The surface covered by this binder, a 68-residue minibinder, is mostly greasy with charge around its rim. A target helix supplies leucine, methionine, valine and phenylalanine, with arginine and glutamate among them. Nearby strands and loops add a second tryptophan to the one on the helix, and the chain's first residues lie close by. The target is a bacterial GIY-YIG domain-containing protein, from a family named for a conserved sequence motif. Nothing here was tested at the bench: the structures are computed, and every effect on binding is a model's prediction.

The target chain reads: MISVKNIYLLPKVSGVYKVIDGQGTIIYVGQSKNIYRRWNNGHHILPKIIRECGDNTLIDWVEVPEWLLNRVENMTVSFYQPKFNRKTPPVV
The starting binder reads: SDDDDLSEEERARRRAEARRPITARERRALQRQRRAMARKVRGASGRSRRIYRRALEFFEEVIRILSQ

Co-folded model of the target and the binder:
């Protein structure tokens, strides 16, 4: 588990990650074949996290093989119903 | 695109897929990854151990949920 200020510490592994706000609520879940690259190349949710939750927000992950990424992500999203995985307004 | 662009039919399909029972192959693969993380915890100290222990807890939670 690491802070969003320290995304350079994320591992270069295939996996599913969850984002946790300062109250311990899971607010976003995603997947990547390379978690380090996903977060360090301008992750689309990062500005929203910082704006709405601040930089005390944490990231945790599970390393899973690529063929399980969709399965684990879909289950995790379905279980936690994270608010940032729901609808977002269209971007103009 | 992201989840915002999915039709209601596609969202329903993903919810149904998420409820699919775990296969033996899937369970074995996740257990192998959990054991690898457990070894990292035992071999680490300080901040690294705390980081790996949180990851191990997430692994155990994932396996528990998928086994329902």
């Amino acid at each position: 588990m690491i802070s969003v200020k320290n995304i350079y510490l994320l591992p270069k592994v295939s996996g599913v990650y969850k984002v946790i706000d300062g109250q311990g609520t899971i607010i976003y879940v995603g997947q990547s074949k390379n978690i380090y690259r996903r977060w360090n190349n301008g992750h689309h949710i990062l500005p929203k996290i910082i704006r709405e939750c601040g930089d005390n927000t944490l990231i945790d992950w599970v390393e899973v093989p690529e063929w399980l990424l969709n399965r684990v992500e879909n289950m995790t999203v379905s279980f936690y119903q994270p608010k940032f995985n729901r609808k977002t307004p269209p971007v103009v | 695109s992201d989840d915002d662009d999915l039709s209601e039919e596609e969202r329903a399909r993903r919810r149904a897929e998420a409820r699919r029972p775990i296969t033996a192959r899937e369970r074995r693969a996740l257990q192998r990854q959990r054991r690898a993380m457990a070894r990292k915890v035992r071999g680490a100290s300080g901040r690294s151990r705390r980081i790996y222990r949180r990851a191990l807890e997430f692994f155990e939670e994932v396996i528990r949920i998928l086994s329902q």

In the starting model, the binder's first helix and the loop after it made backbone hydrogen bonds to target Arg71. Its second helix lay on target Trp67 and Leu68, and its third ran over target Trp61, Val62, Met75 and Phe79. Each design below changed the reference, meaning the best binder so far, and a replacement was carried forward only if it was predicted to beat that reference.

The first design carried I65A. Ile65, on the binder's third helix, packed against target Met75 and Phe79. Predicted scoring of I65A against the target placed it far below the reference. The model gave no trustworthy placement for Ala65, probably because so small a side chain fills little of the space between two large greasy residues.

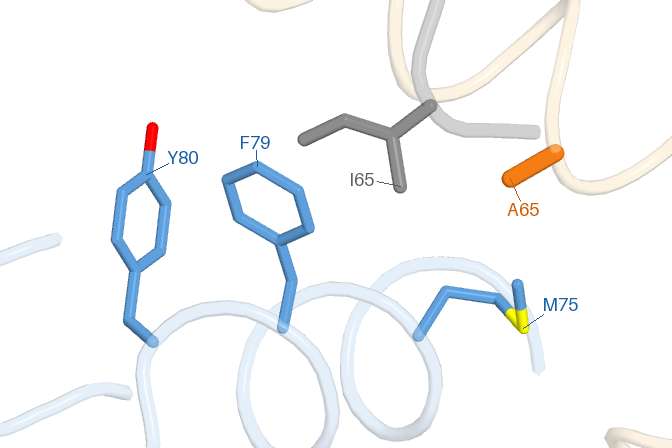
Close-up of I65A near target Met75, Phe79 and Tyr80, with the old side chain in gray, the new one in orange and the target's residues in blue. Here and below, any dashes link polar atoms that lie close in one sampled model; the text follows the consensus of the predictions, so the two can differ.

The next design combined E26K and E61Y. Glu26 packed on target Trp67, Leu68 and Arg71 and formed a salt bridge with Arg71; Glu61 formed one with target Lys18 and a hydrogen bond to Tyr80. In the E26K, E61Y variant, recognition of the target was predicted to be much poorer, with neither new residue confidently placed. Both replacements removed a negative charge facing a positive one, which may explain the loss, but the pair cannot be separated.

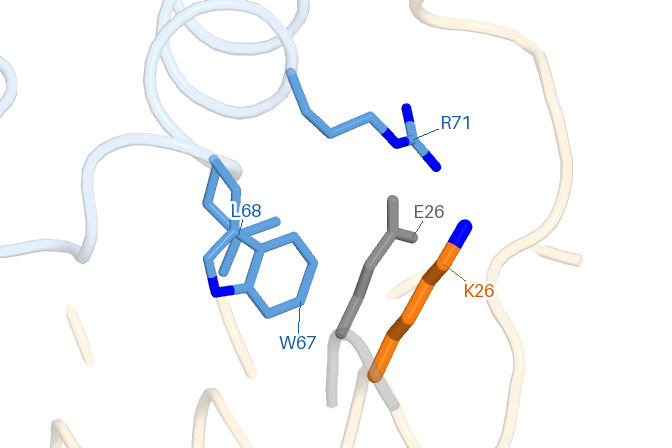
Close-up of E26K, laid onto the earlier design's pose, with target Trp67, Leu68 and Arg71.

R11D came next. Arg11, on the first helix, only grazed target Lys87. Under R11D, the predicted affinity of this binder moved downward. Asp11 found no lasting partner on the target, even though its charge is opposite to that of Lys87. The contacts do not account for the drop.

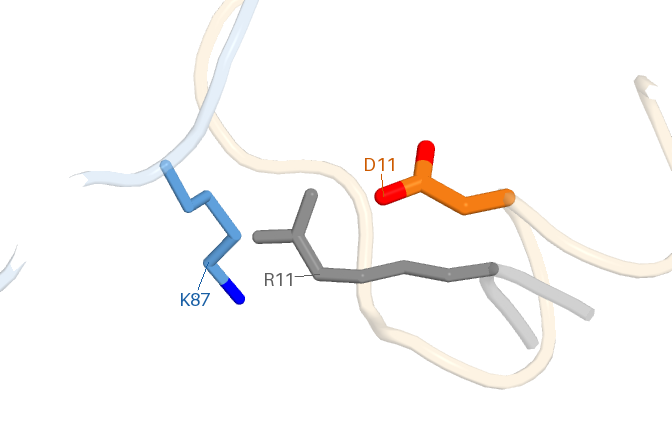
Close-up of R11D beside target Lys87.

R20K altered the loop between the first two helices. Arg20 made a backbone hydrogen bond to target Arg71 and also packed on it, despite the like charges. For the R20K variant, the interface with the target was predicted to bind worse. The backbone bond survived and a few contacts appeared elsewhere, including a salt bridge from Arg14 to target Glu73, but the packing of residue 20 on Arg71 was gone. That lost packing may be the cost.

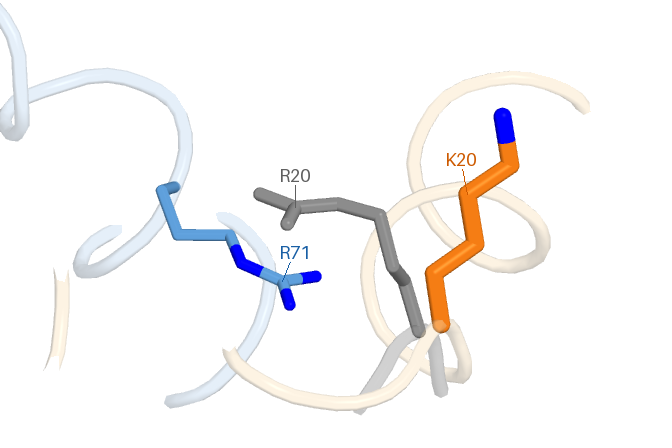
Close-up of R20K beside target Arg71.

E17D shortened an acidic side chain near the end of the first helix. Glu17 touched the target through a backbone hydrogen bond to Arg71. Predicted scoring of E17D against the target placed it above the reference, so Asp17 was carried forward. The backbone bond stayed, and a hydrogen bond to target Asn74 joined it. The shorter acid probably suits this polar neighbor better.

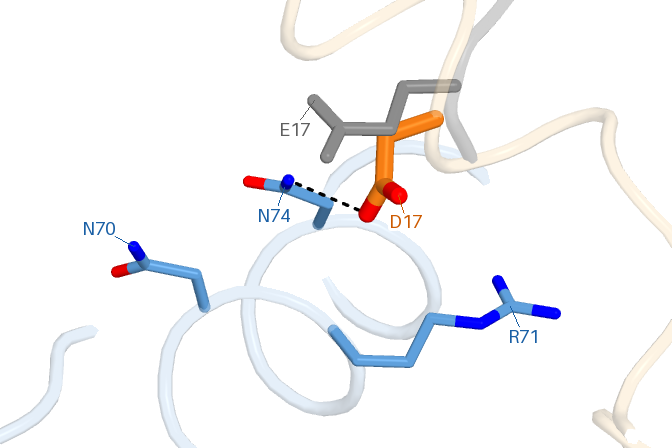
Close-up of E17D with target Asn70, Arg71 and Asn74.

In Q33L, a polar residue of the second helix became a greasy one. Gln33 packed on target Pro65. In the Q33L variant, recognition of the target was predicted to be much poorer. Leu33 packed on target Val64 instead, while Asp17 lost its bond to Asn74 and Ile51 came away from target Ile2 and Trp61. The damage seems to lie largely away from position 33, and the contacts do not show why.

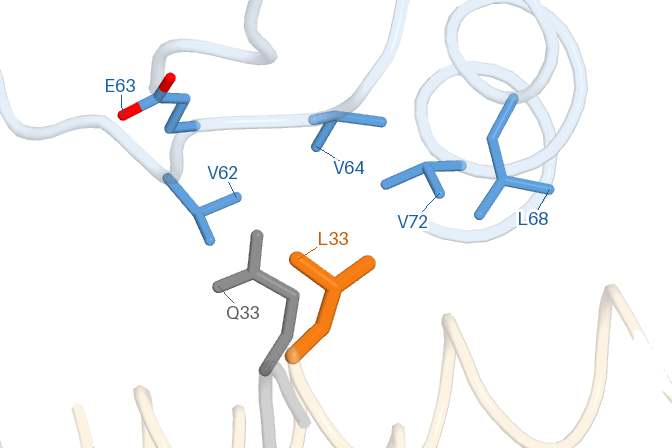
Close-up of Q33L, with the old binder laid onto the new pose, near target Val62, Glu63, Val64, Leu68 and Val72.

D3W and D4E were made together in the binder's leading loop. Asp3 sat near target Glu73, a residue of the same charge, and Asp4 had no lasting contact. Under D3W and D4E, the predicted affinity of this binder moved upward, and both were carried forward. Trp3 packed on target Glu73, Asn74 and Val77. Glu4 hydrogen-bonded to target Tyr28 and His44, packed on Tyr28 and Asn85, and paired through its backbone with Asn85 and Thr88. Trading a repelled charge for a large aromatic surface plausibly helped, though the credit cannot be divided.

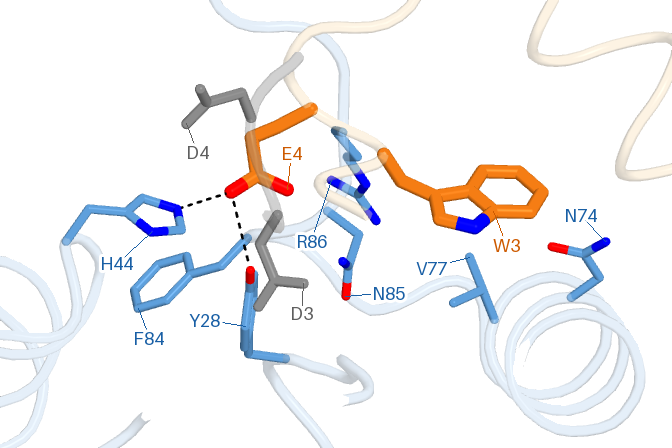
Close-up of D3W and D4E, with the old binder laid onto the new pose, near target Tyr28, His44, Asn74, Val77, Phe84, Asn85 and Arg86.

L30P changed the middle of the second helix, where Leu30 packed on target Leu68. For the L30P variant, the interface with the target was predicted to bind far worse. The binder took up a different pose, with Pro30 against target Val62. Proline generally disrupts a helix when placed inside one, which is the likely reason.

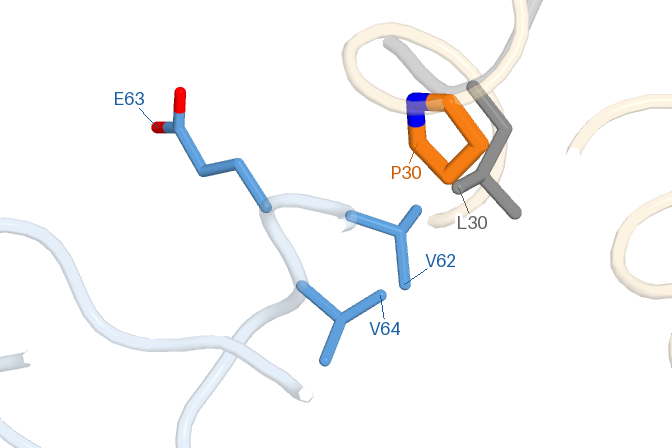
Close-up of L30P, with the old binder laid onto the new pose, near target Val62, Glu63 and Val64.

I65V returned to the third helix, where Ile65 still packed on target Met75 and Phe79. Predicted scoring of I65V against the target placed it below the reference, though the fall was smaller than with alanine. Val65 kept no lasting contact, and the third helix's Phe58 and Phe59 each lost a partner. Even a slightly smaller greasy side chain seems to fall short here.

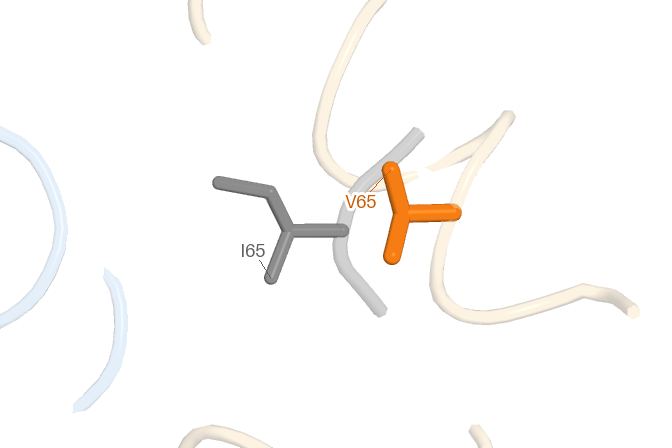
Close-up of I65V, with the old binder laid onto the new pose; no target residue is close enough to be drawn.

A18K placed a long, charged side chain on the first helix, where Ala18 packed on target Asn74 and Met75. In the A18K variant, recognition of the target was predicted to be intact, about level with the reference, and Ala18 was retained. Lys18 packed on target Met75 and Ser78 and hydrogen-bonded to Ser78, but Glu4 lost its contacts with target Tyr28. These changes may have offset each other.

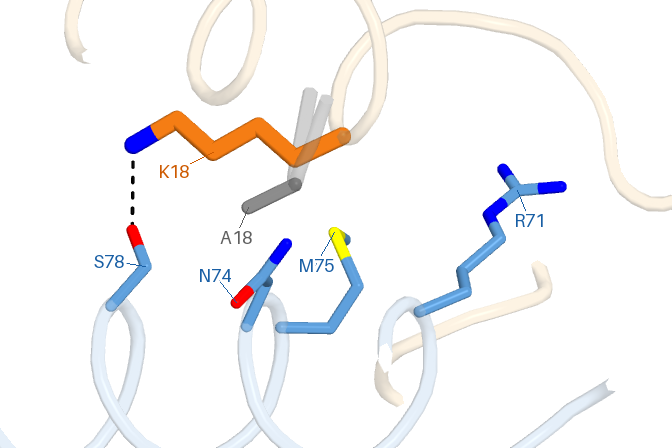
Close-up of A18K with target Arg71, Asn74, Met75 and Ser78.

E8D shortened another acid on the first helix, Glu8, which just brushed target Lys87. Under E8D, the predicted affinity of this binder hardly moved, and Glu8 stayed. Asp8 formed a salt bridge with Lys87, while Glu4 lost a backbone pairing with target Asn85, so a gain and a loss may have cancelled.

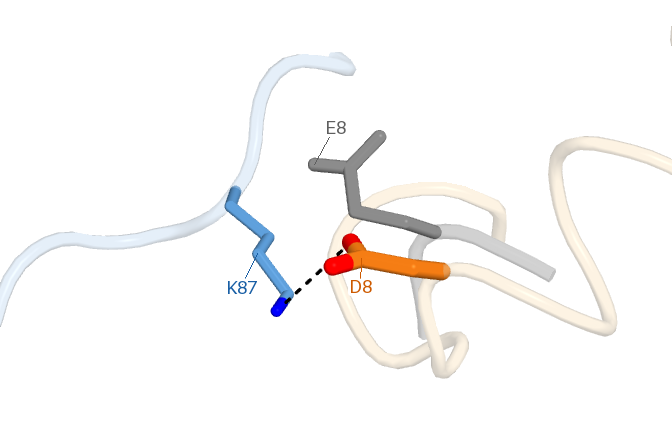
Close-up of E8D beside target Lys87.

R20D and P21Q were made together in the loop after the first helix. Both Arg20 and Pro21 made backbone hydrogen bonds to target Arg71, and Arg20 also packed on it. For the R20D, P21Q variant, the interface with the target was predicted to bind far worse, with neither new residue confidently placed. Losing proline's rigidity may have loosened the loop, but the two effects cannot be told apart.

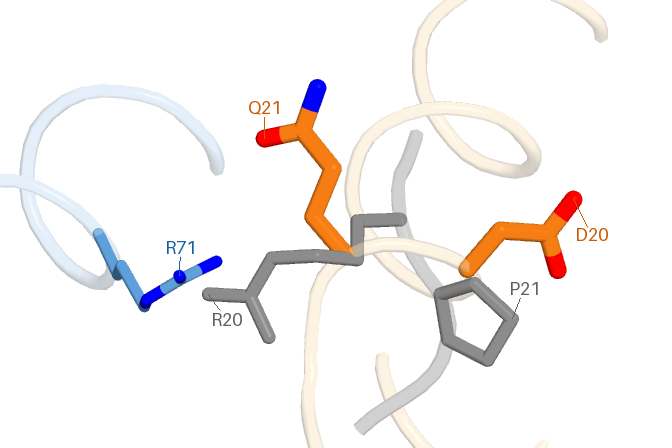
Close-up of R20D and P21Q beside target Arg71.

A18Y put a bulky aromatic ring where Ala18 packed on target Asn74 and Met75. Predicted scoring of A18Y against the target placed it below the reference. Tyr18 packed on Asn74 and Ser78, but Trp3 lost its contacts with target Asn74 and Val77, and Asp2 its salt bridge with target Arg38. The ring's bulk probably disturbed the neighboring loop.

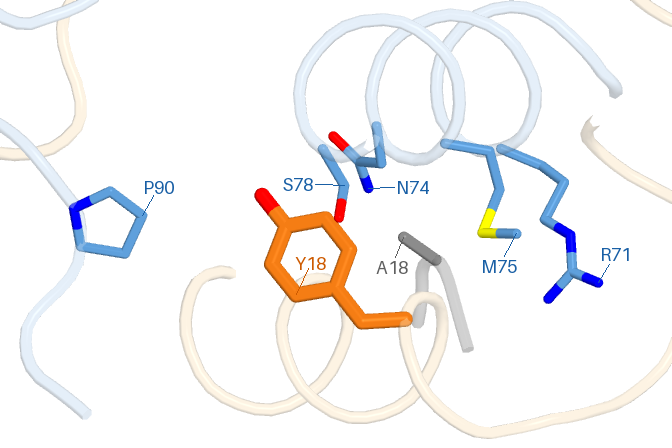
Close-up of A18Y with target Arg71, Asn74, Met75, Ser78 and Pro90.

R54I replaced a charged residue of the third helix with a greasy one. Arg54 packed on target Met1. In the R54I variant, recognition of the target was predicted to be much poorer. Ile54 still packed on Met1, while Glu4, far along the chain, lost contacts with target Tyr28 and Asn85. Losing the positive charge may matter, but the contacts do not show how.

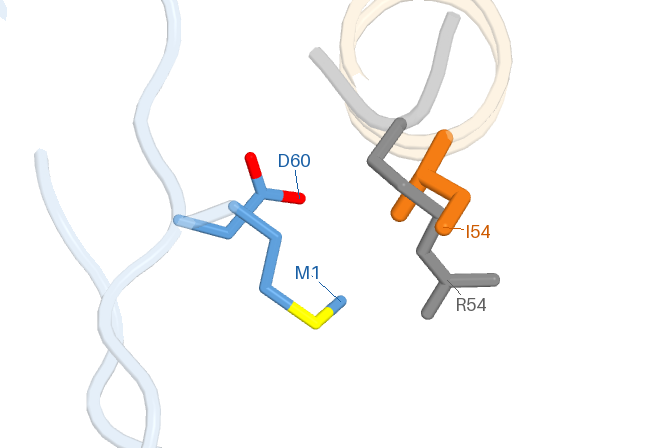
Close-up of R54I with target Met1 and Asp60.

D2I and I51L were paired. Asp2 held a salt bridge with target Arg38, and Ile51 packed on target Ile2 and Trp61. Under D2I and I51L, the predicted affinity of this binder moved sharply downward. The new Ile2 made only passing contact with target Tyr28 and His44, and Leu51 shifted to target Met1. Loss of the salt bridge is a plausible part of the cost, but neither replacement can be blamed alone.

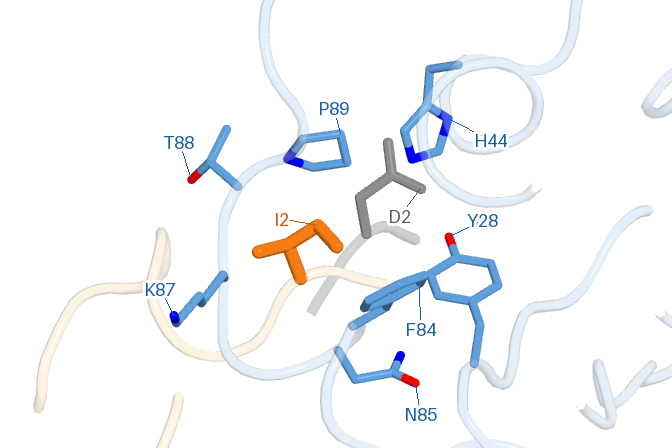
Close-up of D2I with target Tyr28, His44, Phe84, Asn85, Lys87, Thr88 and Pro89.

R54K exchanged one positive side chain for another at the position where Arg54 packed on target Met1. For the R54K variant, the interface with the target was predicted to bind far better, and Lys54 was carried forward. It kept the contact with Met1. Nearby, Met37 and Tyr52 now packed on target Trp61, and the backbone of Ala55 hydrogen-bonded to target Asp60. The smaller head group of lysine may have let the helix settle more closely.

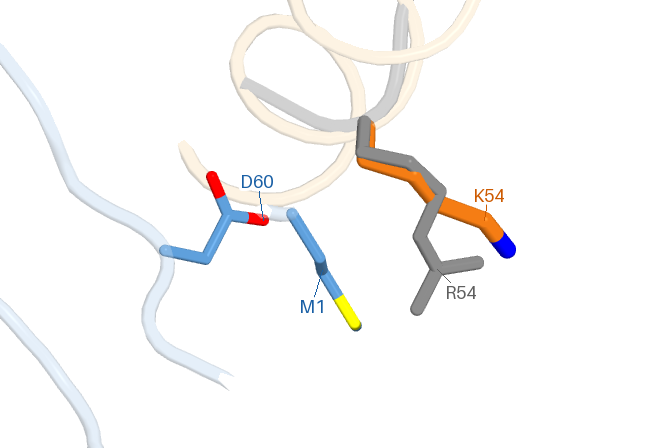
Close-up of R54K with target Met1 and Asp60.

That last design was the best of the run, predicted to bind far better than the start, and it carries D3W, D4E, E17D and R54K.

The final binder reads: SDWEDLSEEERARRRADARRPITARERRALQRQRRAMARKVRGASGRSRRIYRKALEFFEEVIRILSQ

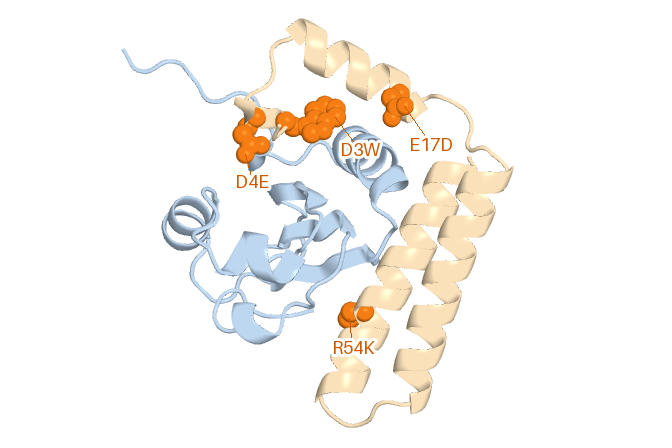
The whole final complex, with the target in pale blue, the binder in pale orange and the side chains that differ from the start as orange spheres.

Taken together, the predictions favor a binder that keeps a full-sized isoleucine at position 65 against target Met75 and Phe79, since both valine and alanine did worse. They favor leucine over proline at 30, beside target Leu68, and glutamine over leucine at 33. Position 54, by target Met1, wants lysine: arginine was clearly inferior, and isoleucine fell below arginine. Facing target Arg71 and Asn74, aspartate is preferred at 17 and arginine at 20, while 18 accepts alanine or lysine but not a bulky tyrosine. Position 8 takes either acid, and 11 prefers arginine to aspartate.

Where replacements came in pairs, the advice is looser. Trp3 with Glu4 looks like a good opening for the chain, and it is safer to leave Glu26 with Glu61, Arg20 with Pro21, and Asp2 with Ile51 as they are. Above all, the predictions warn against trimming the greasy core, breaking the second helix, or assuming that more grease always helps at the rim.